# Reading a minibinder's interface with a DUF2927 protein

The starting design is a 64-residue minibinder that rests its first helix and three strands against a DUF2927 domain-containing protein from Rhodobacterales. All structures and binding outcomes here are computed predictions, with nothing measured at the bench.

Target sequence: MRIAAALLAACLPGLALAQEFVEANGPMSDDDFYNAVSCGADPGGECRKPLVKWDRLGPIRIAVRQIDDAYLGGKKLRAAAALERAIQALNGADAGFRVVEVDAAADAEIEVFFFDLERGDPIAGTGIEGVDGSPLGGASTRVLFERETGRIRQVAIIFSTTLQIRAYESVMLEELTQAMGLMTDIRNPYYDETSVFSQDTNASTELGEQDIMALKRHYARP

Starting design: MSELSIEEMILREVSKRMKVKASEEIAPGVWKFYGEIDGDRVTVVPPDDLGDDARVYVKIEREQ

In silico complex, binder last:
Amino acid sequence: MRIAAALLAACLPGLALAQEFVEANGPMSDDDFYNAVSCGADPGGECRKPLVKWDRLGPIRIAVRQIDDAYLGGKKLRAAAALERAIQALNGADAGFRVVEVDAAADAEIEVFFFDLERGDPIAGTGIEGVDGSPLGGASTRVLFERETGRIRQVAIIFSTTLQIRAYESVMLEELTQAMGLMTDIRNPYYDETSVFSQDTNASTELGEQDIMALKRHYARP
Amino acid sequence: MSELSIEEMILREVSKRMKVKASEEIAPGVWKFYGEIDGDRVTVVPPDDLGDDARVYVKIEREQ
Repeated sequence: MRIAAALLAACLPGLALAQEFVEANGPMSDDDFYNAVSCGADPGGECRKPLVKWDRLGPIRIAVRQIDDAYLGGKKLRAAAALERAIQALNGADAGFRVVEVDAAADAEIEVFFFDLERGDPIAGTGIEGVDGSPLGGASTRVLFERETGRIRQVAIIFSTTLQIRAYESVMLEELTQAMGLMTDIRNPYYDETSVFSQDTNASTELGEQDIMALKRHYARP
Repeated sequence: MSELSIEEMILREVSKRMKVKASEEIAPGVWKFYGEIDGDRVTVVPPDDLGDDARVYVKIEREQ
């Protein structure tokens, strides 16, 4: 007589890809905008992704875990300034979270990597399951979350040498905004200059009005 | 292969040690960074983003 092995129920982390977008034209209502960026819904449609967000006491901690020698000099200074600027912008949205930079990556929930890798190269060296081995864009945000609750557990933000230094401010802000769980872009020319969620541009270096609305709505208490 | 200029070597060393506190685009593609190295105030202007000017400005103000 064989005894069936007990099934071990494990809470597997989800990995969300930040490359999807919703297509629309002209100004979007706040409902359509929020549903697009938070869960990938077409206007008037249903969510295509789970809602994910931070649910923790205290600040969300960010650390720069690695900066490869290819960034030494002006790129490193610019990257550090862009990170500080993005943190100030996110905190200034007054959305119900606070983000702080810390020195020790072991204490951080969000780890930032500046790798000597190009767009299309497999990510390597984070040691994070589900991140290493996947292809790198100019920059990428990888969010690990609890599937049953949508609670974010950790985030990796990875930069490549393909990213032009002139894009550091806008791209850093976009990636940190995605690190808050708003991981779907919008293809809509109306937002090309005004939203960090624009799929087709990286021209915005500040959170737009509806970007702030979306952050507030995402973190509003039920 | 190519040796780094003195200016680039200085910039790389400063970037290793500097804690950046603020920045300002003072002309198109020209950025000024403010921060600290071991409590001393540091100001840095790297070469412009367009690559036409290789000059680097570094100022370190020590506590008296």

On the binder's helix, L11 lies against target G73, while R12 and K16 lean on target L72. Binder S15 hydrogen-bonds to the backbone of target G73, makes a backbone hydrogen bond with target K76, and touches target L77.

Binder M18, V20, F33 and V44 gather around that same leucine, with V20 also reaching target A80 and A81. Nearby, the surface turns charged. Binder W31 lies against target R78 and E169, and binder D49 forms a salt bridge with target R78 while touching target I165 and R166.

Each variant is built from, and compared with, the best design so far, called the working design.

## 1. L11E+M18T

By the model's reckoning, L11E+M18T is a far weaker binder than the starting design, which is kept. The variant cannot be placed reliably on the target. Binder L11 had covered target G73, and loop residue M18 had touched target L77. A charge at the first position and a short polar side chain at the second plausibly spoil these nonpolar contacts.

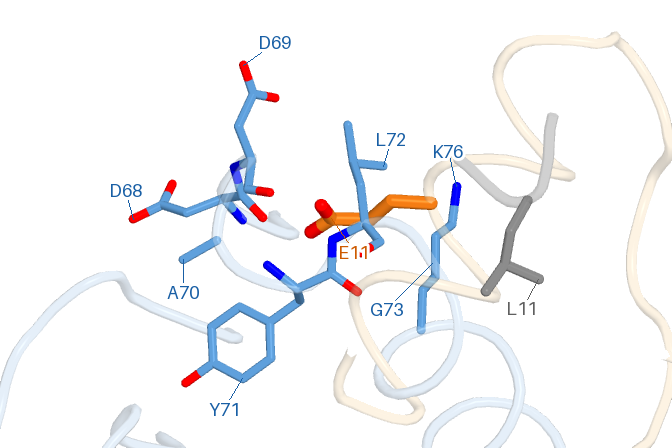
L11E is laid onto the earlier design's pose near target L72, G73 and K76, with the old side chain gray, the new one orange and target residues blue. Dashes in these pictures mark polar contacts in a single prediction; a bond that most other predictions lack is treated as absent in the text.

## 2. W31R+F33Y+D49E

W31R+F33Y+D49E is predicted to favor binding, and this variant becomes the working design. On the binder's second strand, R31 forms a salt bridge with target E169, which tryptophan could only touch, although it also brings positive charge close to target R78. Binder Y33 keeps the ring's contacts with target L77, R78 and A81.

Binder E49 still pairs with target R78 but leaves target I165 and R166, and binder P46 loses target G74. The new salt bridge may outweigh these losses, though this variant alone cannot assign the credit.

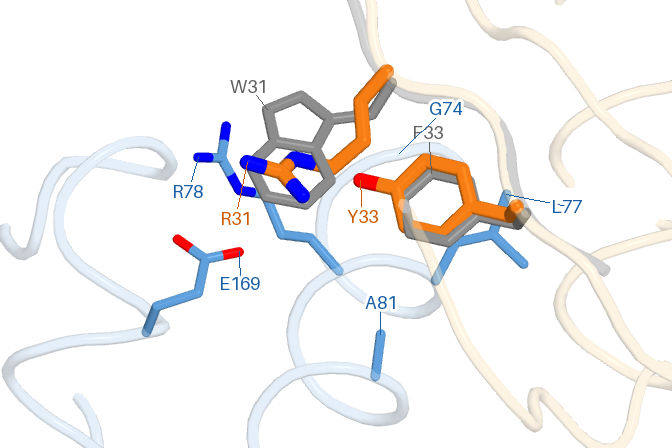
F33Y and W31R appear with target L77, R78, A81 and E169.

## 3. Y33F+E49D+E63K

Y33F+E49D+E63K is expected to leave the complex about as strong, so the working design stays. Either ring at binder position 33 meets the same target residues, either acid at 49 pairs with target R78, and position 63 makes no lasting contact. Undoing two of the previous replacements at little cost hints that W31R mattered most, provided E63K is harmless and brings no gain itself.

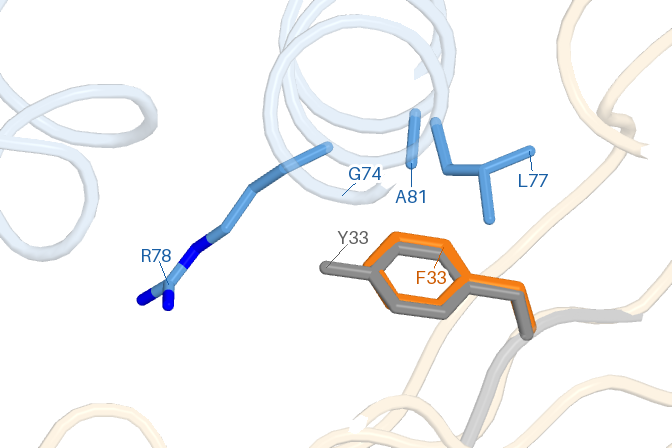
Y33F is shown beside target G74, L77, R78 and A81.

## 4. A22S+V45I

Computationally, the binder carrying A22S+V45I binds comparably to the working design, and neither replacement is kept. Binder position 22, on the first strand, only grazes target A81 before and after, while 45, on the third, stays out of steady contact. Binder E49 gains a salt bridge with target R166, without evident benefit.

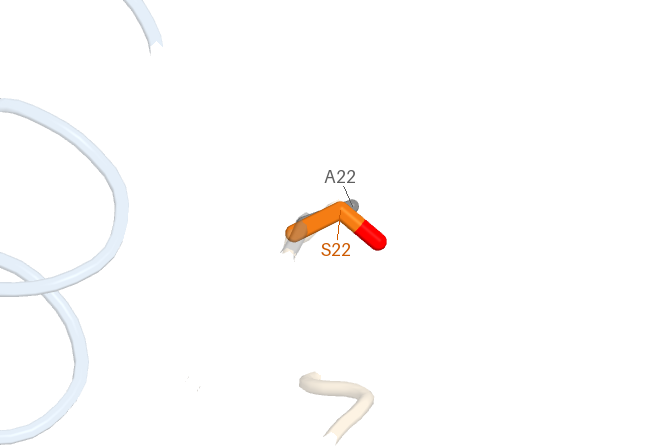
A22S is shown with no target residue close enough to draw.

## 5. R12K+K16Y

For R12K+K16Y, the model expects binding to fall, and the variant is set aside. Both helix positions still lean on target L72, and binder Y16 adds a backbone hydrogen bond with target K76. Elsewhere, however, binder R31 loses its salt bridge with target E169. That loss may explain the decline, suggesting that changes on the helix can disturb contacts made by the strands.

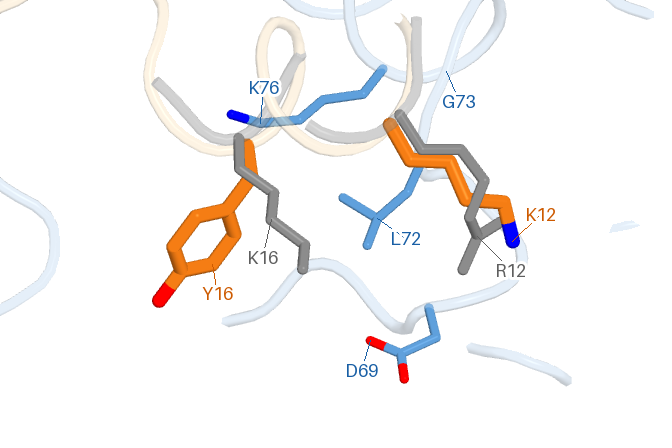
R12K and K16Y appear with target D69, L72, G73 and K76.

## 6. K16M+R31K+E49D

Following K16M+R31K+E49D, the binder is predicted to hold the target far less tightly, so the working design stands. The contacts do not explain this: binder M16 still touches target L72, K31 still pairs with target E169, and D49 with target R78. Since E49D is tolerated in variant 3, suspicion falls on the charge lost at binder position 16 or on the loss of arginine's broad guanidinium group at 31.

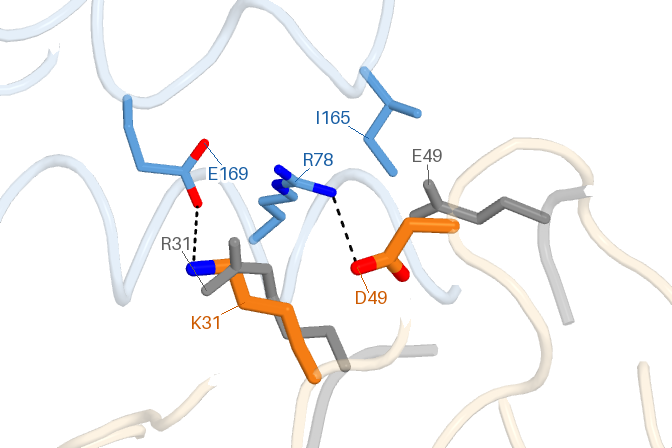
R31K and E49D are shown with target R78, I165 and E169.

## 7. V20I+Y33F+E49V

The model rates V20I+Y33F+E49V a much weaker binder, and it is dropped. No dependable bound structure emerges. Valine at binder position 49 cannot form the salt bridge with target R78, and the larger isoleucine at 20 might crowd target L77, A80 and A81. Y33F, tolerated earlier, seems a less likely cause.

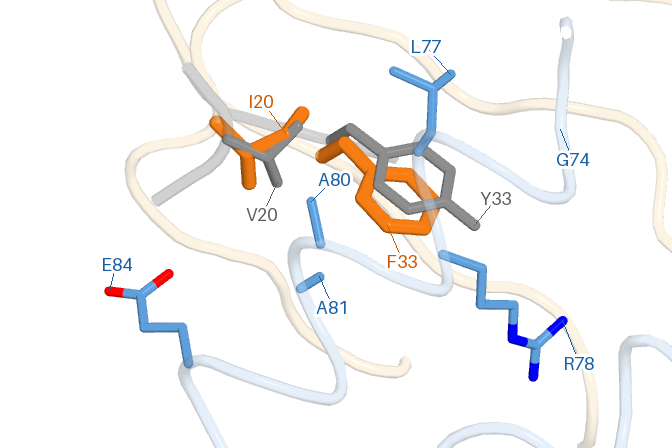
Y33F and V20I appear with target L77, R78, A80 and A81.

## 8. E8R+V44A+E49V

E8R+V44A+E49V strongly disfavors modelled binding and is not carried forward. Binder V49 touches target I165 but gives up the salt bridge with target R78. The shortened A44 only brushes target L77, and R8 loses the glutamate's faint contact with target L72.

Binder K16 gains a backbone hydrogen bond with target K76, and P46 regains target G74. These gains apparently cannot offset a missing charge pair and thinner nonpolar packing.

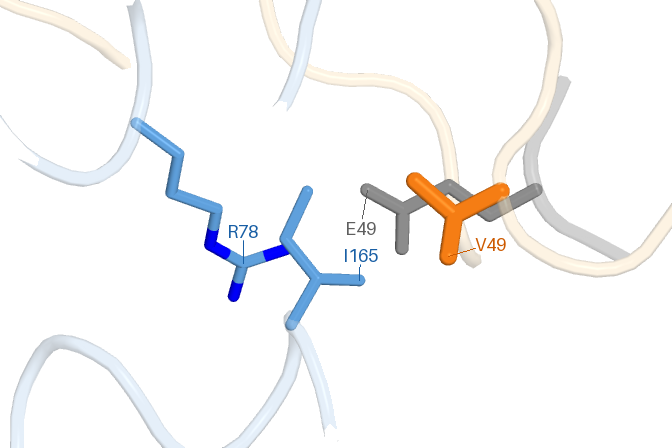
E49V is shown beside target R78 and I165.

## 9. S15A+V20L+A22P

S15A+V20L+A22P is expected to weaken the complex greatly, and the working design is retained. The model finds no convincing placement. Alanine removes the hydroxyl that binder S15 can offer the backbone of target G73, while leucine adds bulk where V20 fitted against the target helix. Proline at binder position 22 lacks a backbone NH and may distort the first strand. Any of these could contribute.

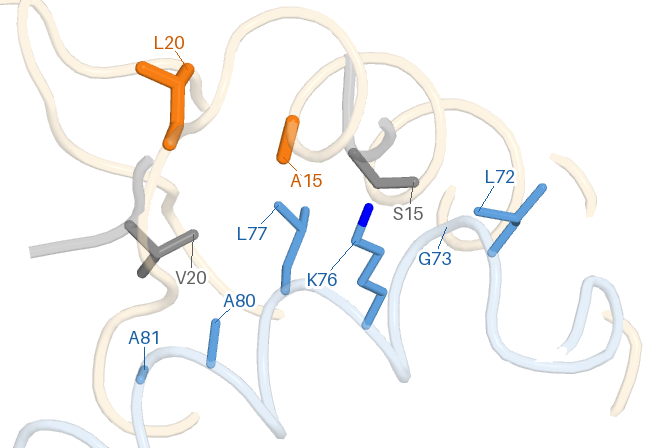
S15A and V20L are laid onto the earlier design's pose near target G73, K76, L77, A80 and A81.

## 10. S23V+Y33R+E49K

In the calculation, the binder carrying S23V+Y33R+E49K compares very unfavorably with the working design and is discarded. Its position on the target is uncertain. Binder Y33 and E49 had both contacted target R78, so making them positive probably invites repulsion, besides removing a ring and a salt bridge. Binder S23 had only skimmed target A81.

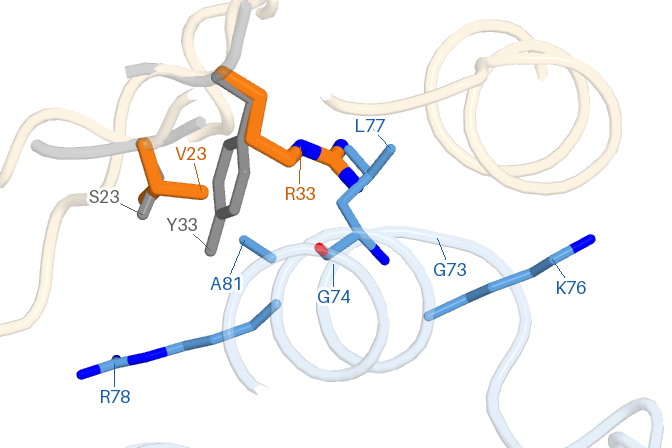
Y33R and S23V are laid onto the earlier design's pose near target L77, R78 and A81.

## 11. Y33R+P46M

For Y33R+P46M, predicted binding falls sharply, and neither replacement is kept. Again the binder has no reliable pose, even with E49 intact. Arginine at binder position 33 may be a poor neighbor for the target's nonpolar L77 and positive R78. However, the long methionine replacing binder P46, which had lightly touched target L77, could also interfere.

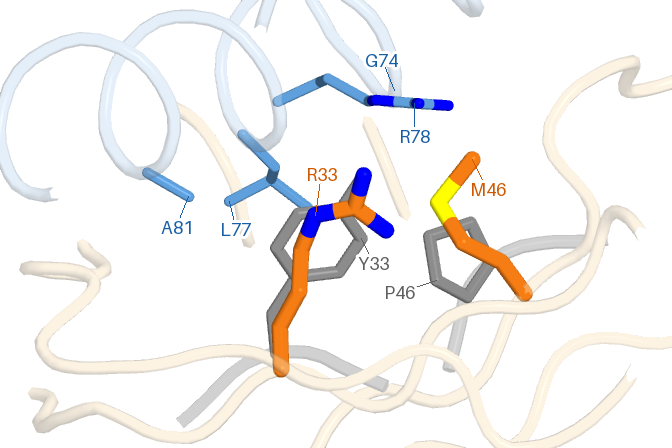
Y33R and P46M appear with target G74, L77, R78 and A81.

## 12. L11R+R31I+E49D

Following L11R+R31I+E49D, the binder is expected to bind far less tightly, leaving the working design in place. The model cannot settle on a bound arrangement. Isoleucine at binder position 31 cannot pair with target E169, and arginine at 11 puts a charge where leucine covered target G73. Both charges at 11 have now accompanied large losses, which suggests a nonpolar preference, though neither was tried alone.

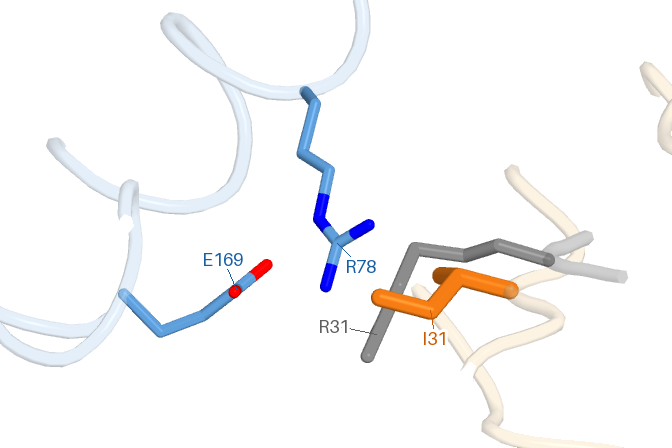
R31I is laid onto the earlier design's pose beside target R78 and E169.

## 13. R12K+P28E+Y33F

By the model's estimate, R12K+P28E+Y33F is a weaker binder, so it is passed over. The contacts offer no explanation: binder K12 still meets target L72, F33 keeps the ring's partners, and loop position 28 has no steady contact. R12K also appears in variant 5, hinting that arginine is preferred, but removing a proline could equally loosen the binder's loop.

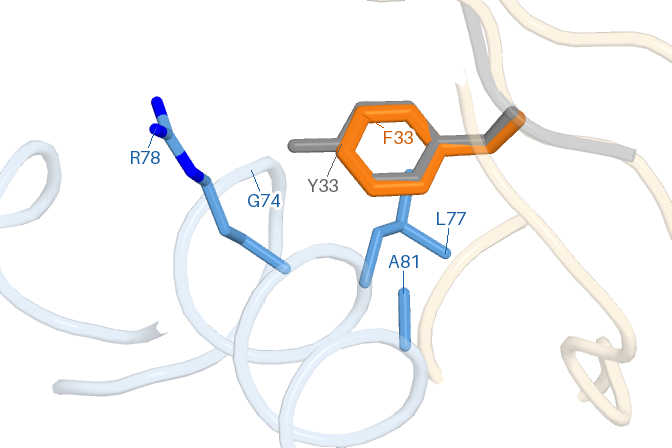
Y33F is shown with target G74, L77, R78 and A81.

## 14. I6L+P46A

I6L+P46A favors binding in the prediction, and both replacements join the working design. Neither new side chain steadily touches the target, so the interest lies elsewhere. Binder L11 now reaches target L77, and loop residue D48 forms a salt bridge with target R78 while resting against target I165. Binder Y33 loses target A81.

Removing the rigid proline from the third strand may let the following loop reposition, although a contribution from I6L in the helix cannot be excluded.

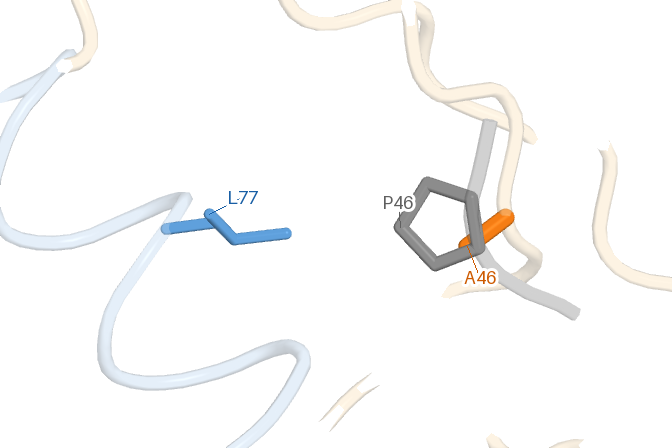
P46A is shown beside target L77.

## 15. K21R+Y33H+D48A

K21R+Y33H+D48A is expected to weaken the complex severely and is not adopted. Binder A48 loses the newly gained salt bridge and only grazes target R78 and I165, the most visible candidate cause. Binder H33 still meets target L77 and R78, though with a smaller, more polar ring, and position 21 remains at the fringe of target E84.

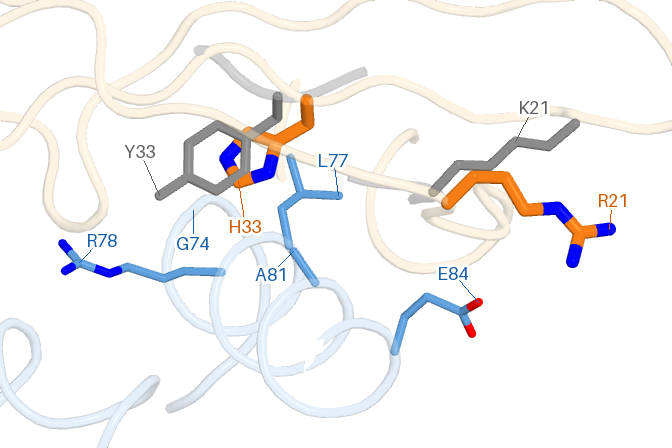
Y33H and K21R appear with target L77, R78, A81 and E84.

## 16. R12F+K16R+Y33F

Computationally, the binder carrying R12F+K16R+Y33F binds less well than the working design, which stays. Binder positions 12 and 16 still touch target L72, and F33 still meets target L77 and R78. Binder L11, however, loses target L77, so the replacements may shift how the helix sits.

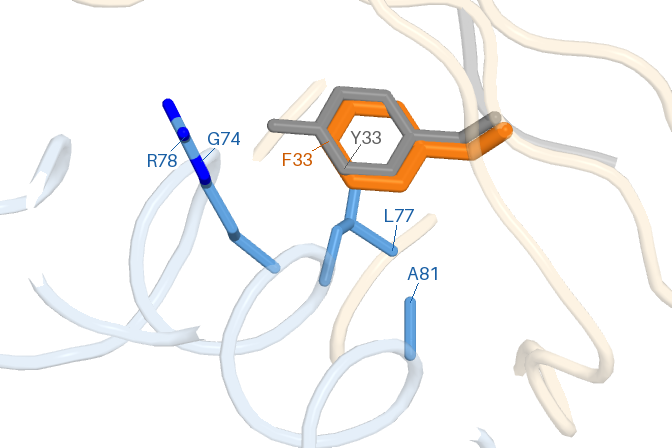
Y33F appears beside target G74, L77, R78 and A81.

## 17. S5T+I26V

For S5T+I26V, the model expects binding to hold about level, and the working design is unchanged. Binder position 5 lies in a loop and 26 on the first strand, and neither engages the target before or after. Conservative replacements at such positions plausibly have little to disturb.

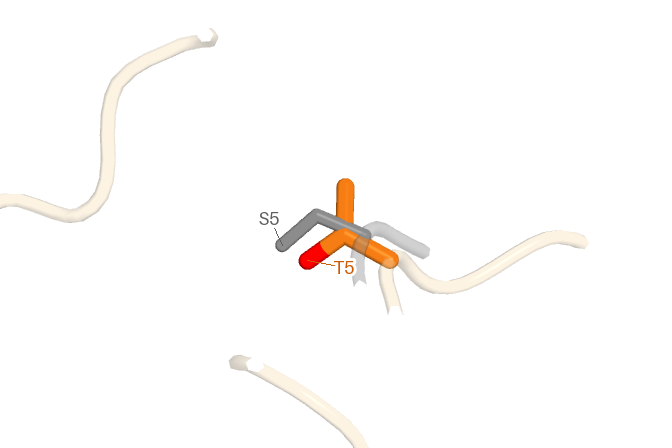
S5T is shown with no target residue near enough to draw.

## 18. K16E+S23Y

Following K16E+S23Y, the binder is predicted to bind much less tightly, and the variant is dropped. It has no trustworthy pose. K16E reverses the charge of a helix residue that lay against target L72. S23Y puts a large ring where serine just reached target A81 and E169. Altered electrostatics, crowding or both could be responsible.

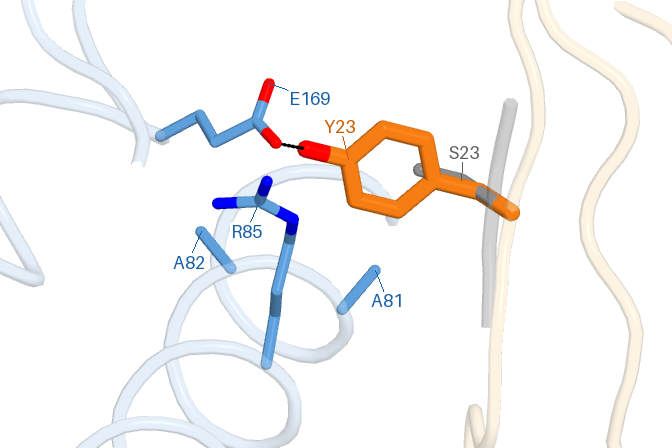
S23Y is shown with target A81, A82, R85 and E169.

## The final design

The best design is variant 14, which carries I6L+W31R+F33Y+P46A+D49E relative to the start. It is predicted to bind far better than the starting design, and its interface is modelled with confidence.

Final sequence: MSELSLEEMILREVSKRMKVKASEEIAPGVRKYYGEIDGDRVTVVAPDELGDDARVYVKIEREQ

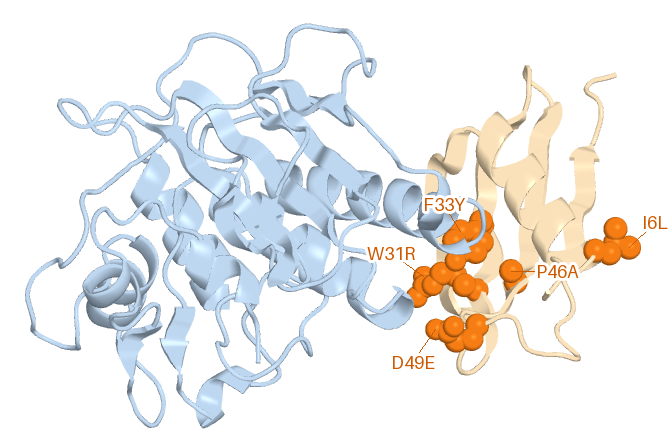
The whole final complex shows the target in pale blue and the binder in pale orange, with side chains that differ from the start as orange spheres.

## What this target wants from a binder

The predictions favor a largely nonpolar cradle around target L77, built from binder L11, M18, V20 and an aromatic ring at 33, where tyrosine and phenylalanine both appear workable. Beside it, they favor a small hydrogen-bonding serine at binder position 15 for the backbone of target G73, with R12 and K16 lying along target L72.

At the charged patch, they favor arginine at binder position 31 opposite target E169, and an acidic loop opposite target R78. That acid is D49 or E49 in earlier designs and D48 in the final one, where a small alanine at 46 may help position it.

Because replacements came in groups, the warnings are inferences. The predictions argue against a charge at binder position 11, positive residues at 33 or 49, removal of the acid facing target R78, and extra bulk at 20 or 23. They also counsel leaving binder R12 and K16 alone, since every variant that replaces either is modelled to bind less well.